# Fitting a helical minibinder to a bacterial Pleckstrin homology domain

A surface that mixes oily side chains with charges and exposed backbone poses a double problem. A binder has to cover the nonpolar parts while offering partners to the polar groups it takes away from water. The site considered here, on the bacterial Pleckstrin homology domain-containing protein from Companilactobacillus halodurans, is such a surface.

Target sequence: MISSIKTTSCFKFSLRKNVMTMFSYIQIIGQSTDAYKGYVDYSISKDKLSITLVRGMRKIKRIIIPISKITDINVGIFYGEDKISFIYDSKQFVFLNTGYGETQYFKDHFLRAVNAYQHTVSF

The starting design is a minibinder of 91 residues: MRRVRRLLRRVRRLLREVIRESGGRYDEEVEDFIERLEGAQEMMEMRDEFAKRPGDPMARSQVRFYEHALREFSLEMIDILEEILRRIRAQ

Predicted starting complex, target first:
């Protein structure tokens, strides 16, 4: 059942509450025009990872990553903190824990999404 | 979060001084800072949503991380606005 959406400021708030969006810190390693190190908002669905780059409190770029196109997933420890990386579109994405525990949700839900996809294509 | 709100009040005061004193000279920078303050409000709203779940370690982690980022971004804005004011007042 589709419920009606309230007007302007309530609409904006309601839409944000309906999307599971997490805040983290990442590094994107690739060609200089694609390089990034900084804050992001992200969300994980069954079939995609959505990443929004955040600089100076502004959203500057959104990257939609199909789970099916993610490769080279590595989970490890870097300087005593969790580090999760993968490759998409010839670029390495690295989710970093900078001391706030911010990668735990990503690690758990990202790996769950990847495992679910892999089981689907295996059958 | 009291410290973040104090920093953002200082950002707003500095921005008003720039608008008052610049004679329109820094209009692009002013628009950029207005957008940044809107973004700060959104980040504070997200932080406040996580703060409603203090028993959840993930939510507590998000609160701390949002506050860290808000403080860092606020200090950056203060530094830039103070430099702009110094330039305006030096002429």
């Amino acid at each position: 059942m589709i419920s009606s959406i309230k007007t302007t400021s309530c609409f904006k708030f309601s839409l944000r509450k309906n999307v599971m969006t997490m805040f983290s810190y990442i590094q994107i390693i690739g060609q200089s025009t694609d390089a990034y190190k900084g804050y992001v908002d992200y969300s994980i669905s069954k079939d995609k990872l959505s990443i929004t780059l955040v600089r100076g409190m502004r959203k500057i770029k959104r990257i939609i990553i199909p789970i099916s196109k993610i490769t080279d997933i590595n989970v490890g420890i870097f300087y005593g903190e969790d580090k999760i990386s993968f490759i998409y579109d010839s670029k390495q994405f690295v989710f970093l824990n900078t001391g706030y525990g911010e990668t735990q949700y990503f690690k758990d839900h990202f790996l769950r999404a990847v495992n679910a996809y892999q089981h689907t294509v295996s059958f | 979060m009291r410290r973040v709100r104090r920093l953002l009040r200082r950002v707003r005061r500095l921005l008003r001084e720039v608008i008052r004193e610049s004679g329109g000279r820094y209009d692009e920078e002013v628009e950029d800072f207005i957008e940044r303050l809107e973004g700060a409000q959104e980040m504070m709203e997200m932080r406040d949503e996580f703060a409603k779940r203090p028993g959840d370690p993930m939510a507590r982690s998000q609160v701390r991380f949002y506050e860290h980022a808000l403080r860092e971004f606020s200090l950056e804005m203060i530094d830039i606005l103070e430099e702009i004011l110094r330039r305006i007042r030096a002429q």

Every structure here is predicted, and every statement about binding is inferred from those structures, with nothing measured.

The binder meets the target with its second and third helices. Helix 2 runs past the target's Met57, Arg58 and Lys59, while helix 3 lies across the target's Phe23, Tyr39 and Tyr100. Each variant makes replacements in the running best binder, initially the starting design, and is compared with it.

## The aromatic patch and its rim

Arg64Ser shortens a helix 3 arginine that rests against the target's Tyr100. The replacement makes predicted binding no different, and the running best is unchanged. Serine still touches Tyr100, which suggests that the contact needs neither arginine's length nor its charge.

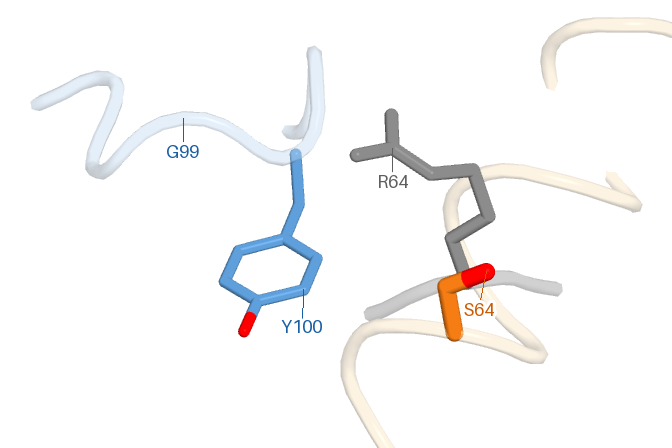
Arg64Ser beside the target's Gly99 and Tyr100, with the old side chain in gray, the new one in orange and target residues in blue. The close-ups each come from a single predicted structure, whose polar contacts are dashed; the text goes by what most predictions agree on, which may be fewer bonds.

Phe65Val/Phe73Asp removes two rings from helix 3. Phe65 sits among the target's Phe23, Ser24, Tyr39, Tyr100 and Glu102, and Phe73 covers the target's Tyr39, Gly56 and Met57. With this pair, the binder is predicted to hold the target less firmly. The pose shifts, valine misses Ser24, and aspartate loses Tyr39. A short, branched residue at 65 or a charge beside Met57 could each be costly, but this variant cannot separate them.

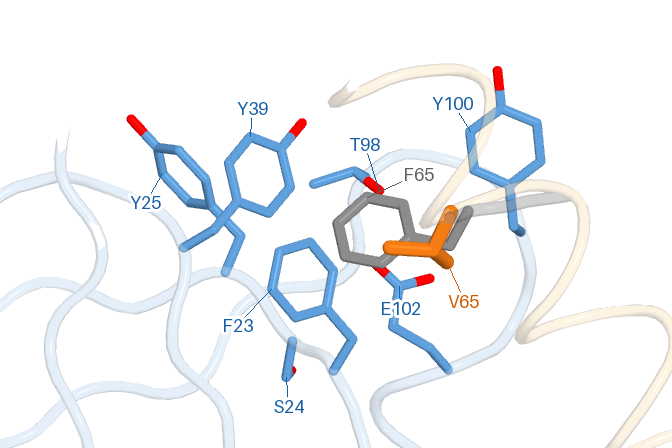
Phe65Val among the target's Phe23, Ser24, Tyr39, Tyr100 and Glu102.

Glu49Met takes the charge off a helix 2 position that touches the target's Phe13. With it in place, modelled binding stays about level. Methionine finds no lasting partner, so the original contact probably contributes little.

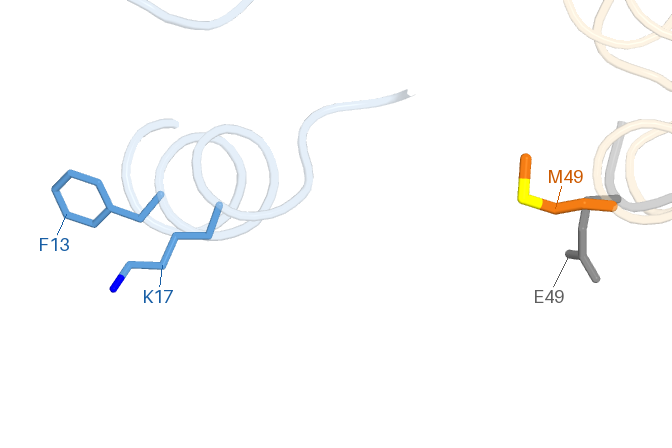
Glu49Met with the target's Phe13 and Lys17.

Glu45Arg/Leu70Ile reverses a helix 2 charge that has no regular contact with the target, and reshapes a helix 3 leucine that only grazes the target's Met57. In the prediction, the change seems to do nothing. Arg45 remains unengaged, while Ile70 settles against Met57 with no evident gain for the pair. Neither replacement is kept.

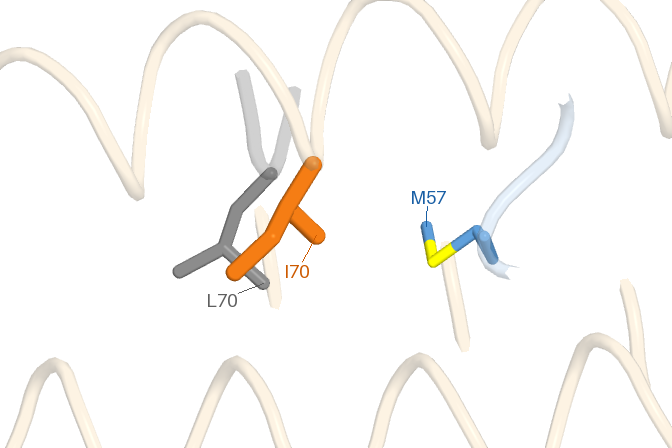
Leu70Ile next to the target's Met57.

Met43Leu/Gln62Met alters both helices. Met43 lies on the target's Phe23 and Met57, while Gln62 leans on the target's Met22 and Phe23 and hydrogen bonds to the Phe23 backbone. The pair makes computed binding weaker. Leu43 keeps the same partners, but Met62 turns toward the target's Glu102 and Tyr105. Hydrogen bonds also vanish from the binder's Ser61 to the target's Tyr100 backbone, and from the binder's Tyr66 to the target's Asp41. Methionine cannot stand in for an amide against backbone, which is a plausible cause, although Leu43 may share the blame.

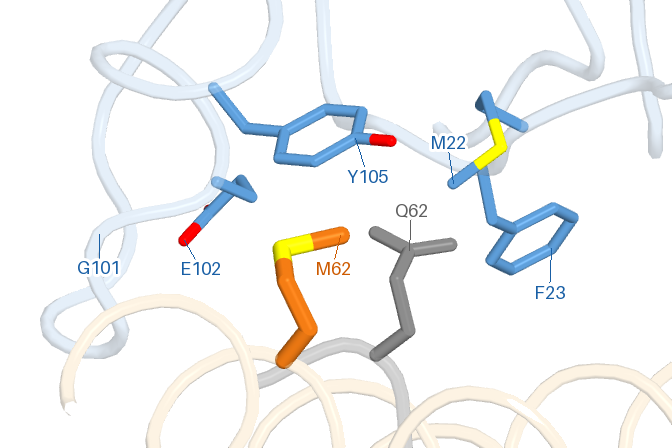
Gln62Met with the target's Met22, Phe23, Glu102 and Tyr105.

Phe65Asp puts a small acid in place of the ring nestled among the target's Phe23, Tyr39 and Tyr100. With it, the binder is expected to hold the target far less firmly. No reliable bound arrangement emerges, so there are no new contacts to read. The likely trouble is that a carboxylate would have to shed water among aromatic rings, close to the negative charge of the target's Glu102.

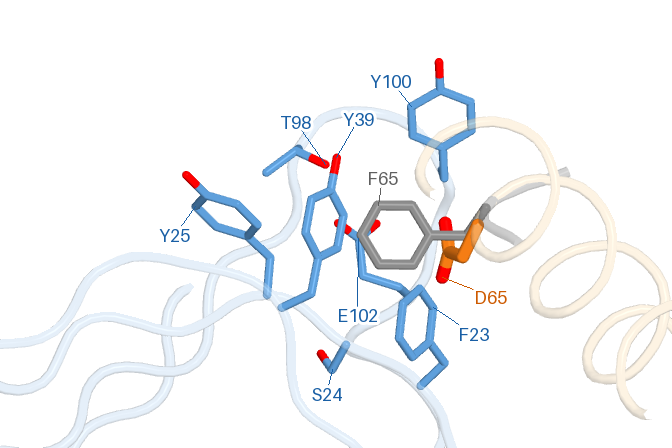
Phe65Asp laid onto the earlier design's pose, among the target's Phe23, Tyr39, Tyr100 and Glu102.

Glu45Gln turns the unengaged acid on helix 2 into a neutral amide. With it in place, predicted binding stays level. Glutamine also makes no persistent contact. Since acid, amide and base all fare alike here, the target appears indifferent to this position's charge.

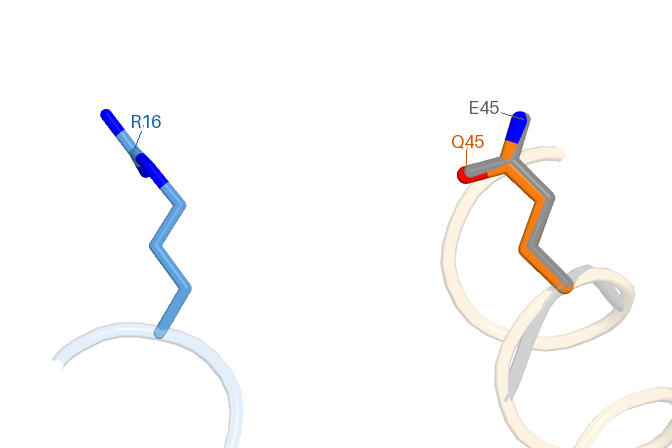
Glu45Gln with the target's Arg16.

## The loops around the patch

Ser61Tyr/Phe73Val enlarges one helix 3 residue and shrinks another. Ser61 hydrogen bonds to the target's backbone at Tyr100 and Gly101, and Phe73 spans the target's Tyr39, Gly56 and Met57. The change seems to hurt predicted binding badly. Tyr61 merely brushes the loop that serine bonded to, Val73 falls short of Tyr39, and the binder's His68 loses its hydrogen bond to that tyrosine. A bulky ring probably cannot put its hydroxyl where serine does, though the two effects are not isolated.

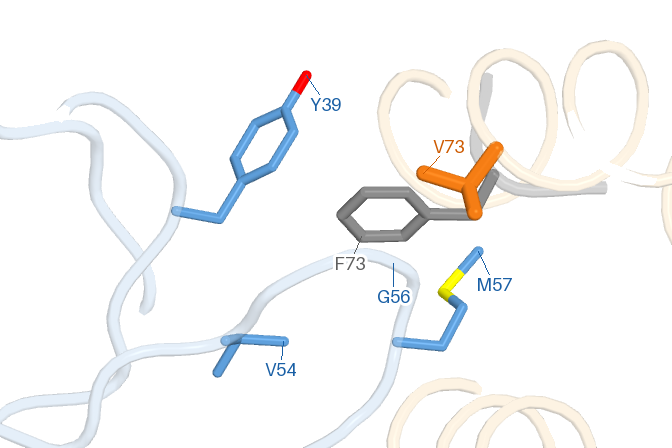
Phe73Val with the target's Tyr39, Val54, Gly56 and Met57.

Phe50Tyr adds a hydroxyl to the helix 2 ring that rests on the target's Met22. It makes modelled binding weaker. Tyrosine moves over to the target's Met20 and hydrogen bonds to the backbone of the neighboring Thr21. That bond may not repay the loss of Met22 packing, since a hydroxyl gives up good bonds with water to enter an interface.

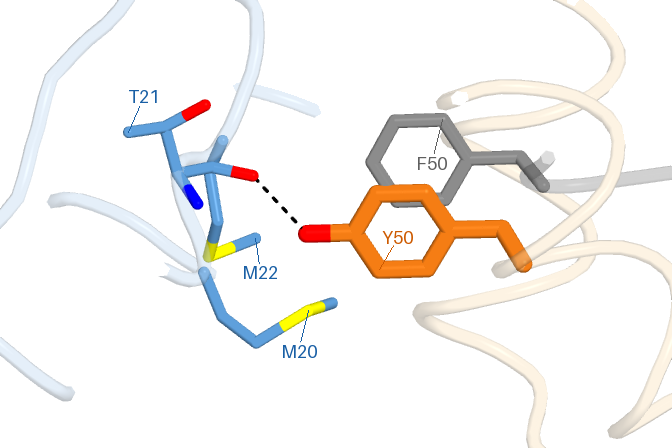
Phe50Tyr beside the target's Met20, Thr21 and Met22.

Gly39Tyr/His68Tyr introduces two tyrosines. Gly39, on helix 2, hardly reaches the target's Met57, whereas His68, on helix 3, hydrogen bonds to the target's Tyr39 and Tyr100 and lies against the latter. With both replacements, the binder is predicted to hold the target much less firmly. The new ring at binder position 39 contacts the target's Val54, Met57 and Lys59 and bonds to its Asp41, which loses the binder's Tyr66 as a partner. Tyr68 still touches Tyr100, but without histidine's hydrogen bonds. The added packing apparently fails to offset the disrupted polar contacts.

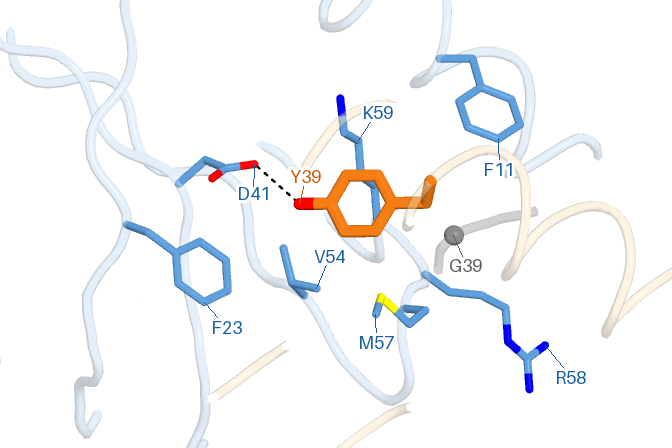
Gly39Tyr in the paired variant, with the target's Phe23, Asp41, Val54, Met57 and Lys59.

Gly39Tyr alone fills the same space near the target's Met57 and leaves His68 intact. With it in place, computed binding falls, though less steeply than with the pair. The tyrosine makes the same new contacts, while the binder's Met58 and Gln62 lose their packing on the target's Met22 and Phe23, respectively. Bulk here may disturb the seating of helix 3. The comparison also suggests that replacing His68 carries a cost of its own.

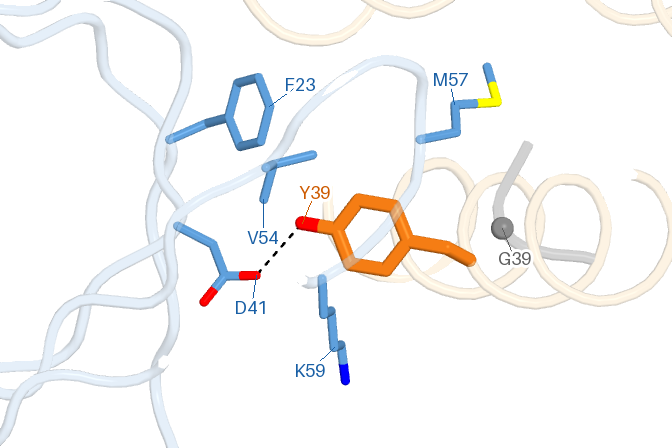
Gly39Tyr alone, with the target's Phe23, Asp41, Val54, Met57 and Lys59.

Arg36Phe replaces a helix 2 arginine that lies along the target's Gly56 and Arg58, bringing like charges close together. In the model, the change seems to hurt a great deal. Phenylalanine shifts to the target's Met57, and the binder loses its Glu42 salt bridge to Lys59, its Tyr66 bond to Asp41 and its Met77 contact with Met57. Any relief from repulsion is probably outweighed by this wider disturbance.

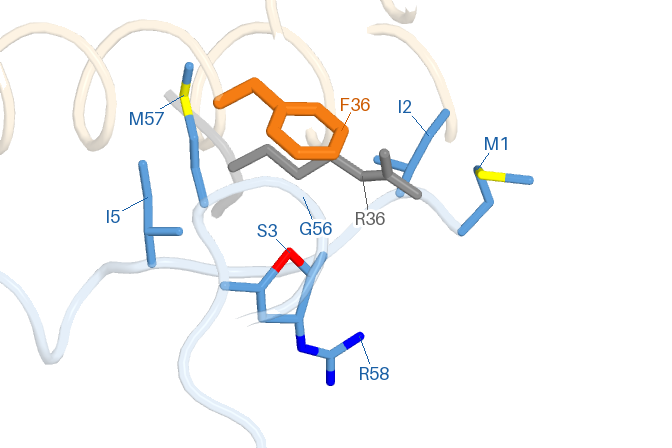
Arg36Phe with target residues including Gly56, Met57 and Arg58.

## Along the face of helix 3

Phe73Tyr, again made in the starting design, adds a hydroxyl to the ring over the target's Tyr39, Gly56 and Met57. It makes no appreciable difference to predicted binding and is not kept. Tyrosine covers the same residues and gains no hydrogen bond to the target, so its hydroxyl appears to be simply tolerated.

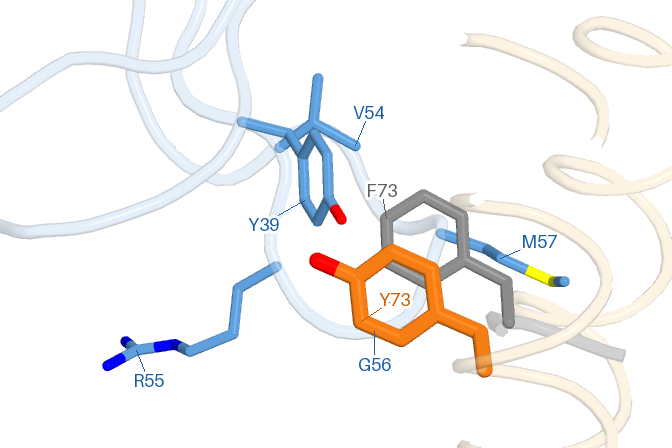
Phe73Tyr with the target's Tyr39 and the stretch from Val54 to Met57.

Asp32Glu/Phe65Asn lengthens a helix 2 acid that pairs with the target's Arg58, and substitutes an amide for the ring among the target's Phe23, Tyr39 and Tyr100. With these replacements, the modelled binder holds the target less firmly. Glu32 keeps the salt bridge and adds packing against Arg58. Asn65 touches Phe23 and bonds to its backbone but gives up the ring's other partners, making lost nonpolar coverage the likelier explanation.

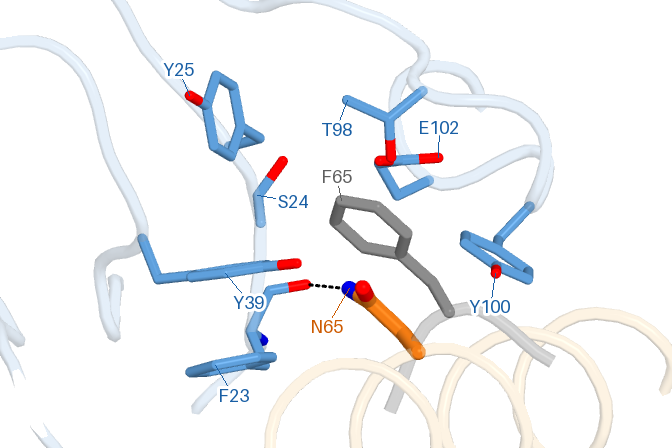
Phe65Asn among the target's Phe23, Ser24, Tyr39, Tyr100 and Glu102.

Phe65Leu offers the same aromatic cluster a smaller side chain that is still nonpolar. With it in place, predicted binding rises, and this variant becomes the running best. Leucine contacts the target's Phe23, Tyr100 and Glu102 but no longer its Ser24 or Tyr39. The binder also loses the His68 hydrogen bond and the Glu72 packing at that tyrosine, so the contacts alone do not explain the gain. Leucine may fit more comfortably than a rigid ring, while suiting a helix better than valine and tolerating burial better than aspartate or asparagine.

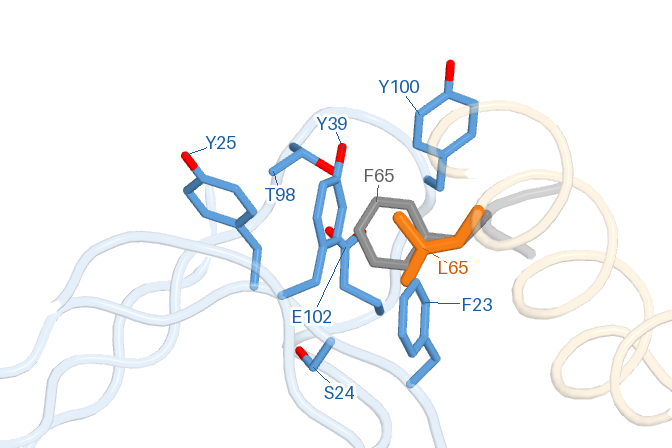
Phe65Leu among the target's Phe23, Ser24, Tyr39, Tyr100 and Glu102.

Leu70Met, made in the design carrying Leu65, changes the residue that only skims the target's Met57. The change seems to help computed binding, and it is carried forward. Methionine now rests against Met57. Isoleucine also made that contact, alongside Glu45Arg and without benefit, so the advantage may lie in how a flexible, unbranched chain fits, or may depend on Leu65.

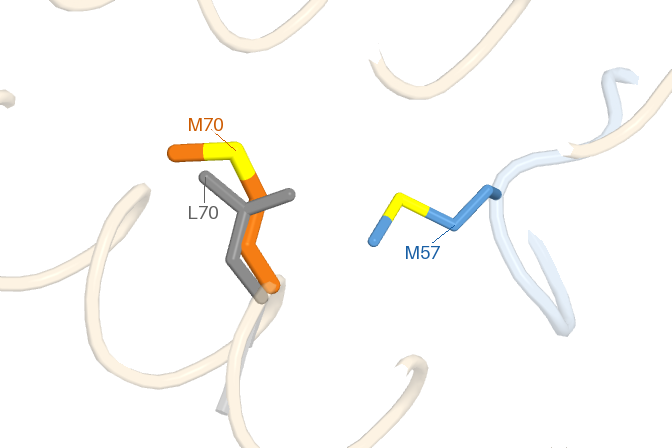
Leu70Met next to the target's Met57.

Met58Glu/Phe73Gly alters widely separated parts of helix 3. In the running best, the binder's Met58 touches the target's Met20, Met22 and Tyr105, and Phe73 covers the target's Tyr39 and Val54 through Met57. The pair makes predicted binding stronger, and both replacements join the running best. Glu58 keeps Met22 and Tyr105 and adds a hydrogen bond to the target's His109, while the binder's Ser61 gains contact with Tyr105. Gly73 scarcely meets Met57, and the binder's Met77 leaves it. The new hydrogen bond is an appealing explanation, but removing the ring might also let the helix settle differently, and neither replacement is tested alone.

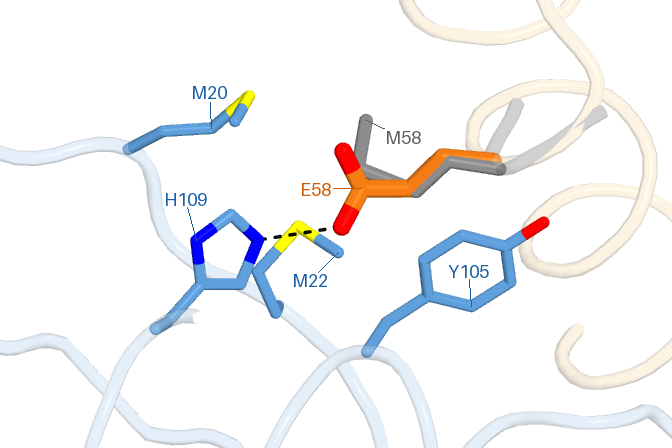
Met58Glu with the target's Met20, Met22, Tyr105 and His109.

Asp32Trp/Leu65Asn exchanges the acid paired with the target's Arg58 for a large ring, and the leucine on the target's Phe23, Tyr100 and Glu102 for an amide. With these, the binder is expected to hold the target far less firmly, and the running best stands. The variant cannot be placed on the target with confidence. Asn65 fared less badly in the earlier variant that kept an acid at 32, so giving up both a salt bridge and nonpolar packing may compound the damage, although the parent designs differ.

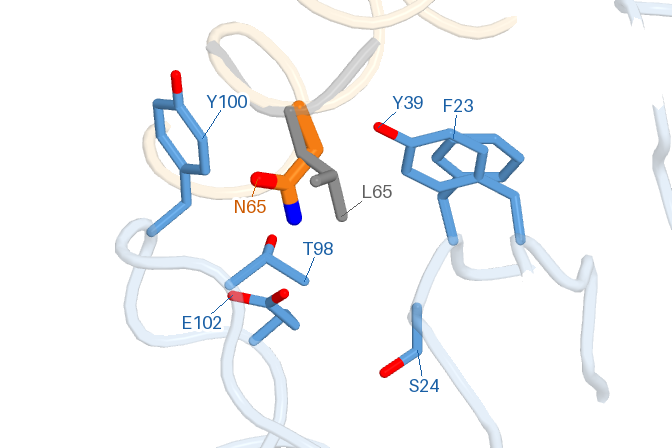
Leu65Asn laid onto the earlier design's pose, among the target's Phe23, Tyr39, Tyr100 and Glu102.

## The whole interface

The overall best design carries Met58Glu/Phe65Leu/Leu70Met/Phe73Gly. It is predicted to bind far better than the starting design, and its interface is modelled with confidence.

Final sequence: MRRVRRLLRRVRRLLREVIRESGGRYDEEVEDFIERLEGAQEMMEMRDEFAKRPGDPEARSQVRLYEHAMREGSLEMIDILEEILRRIRAQ

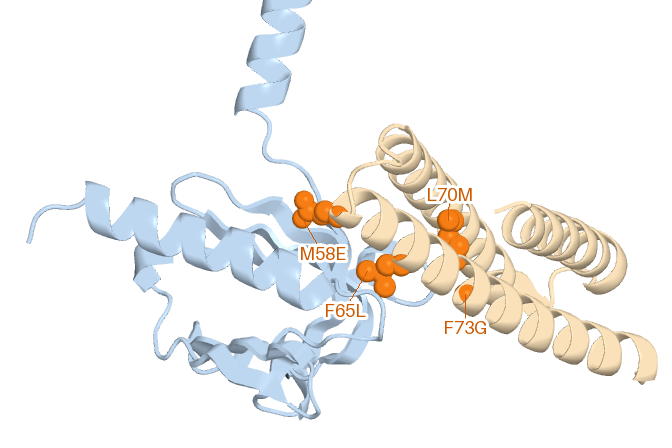
The whole final complex, with the target in pale blue, the binder in pale orange and the side chains that differ from the start as orange spheres.

The predictions favor a binder with a nonpolar center of moderate bulk. Leucine is the preferred residue among those tried at 65, against the target's Phe23 and Tyr100, and methionine at 70 suits the target's Met57. The binder's Met43, Phe50 and Ala69 extend this covering. A ring at 73 is dispensable, at least when Glu58 is present.

Around that center, the favored design supplies well-placed polar partners. From binder to target, Ser61 and Gln62 bond to the backbone of Tyr100 and Phe23, Tyr66 to Asp41, His68 to Tyr100, Glu72 to Tyr39, and Glu58 to His109. On helix 2, Asp32 and Glu35 pair with the target's Arg58, and Glu42 with its Lys59. Binder positions 45, 49 and 64 tolerate the replacements tried.

The predictions argue against a charged or polar residue at 65, tyrosine at 39 or 50, and phenylalanine at 36. Less directly, through paired replacements, they also discourage trading the hydrogen-bonding side chains at 61, 62 and 68 for bulkier or oilier ones.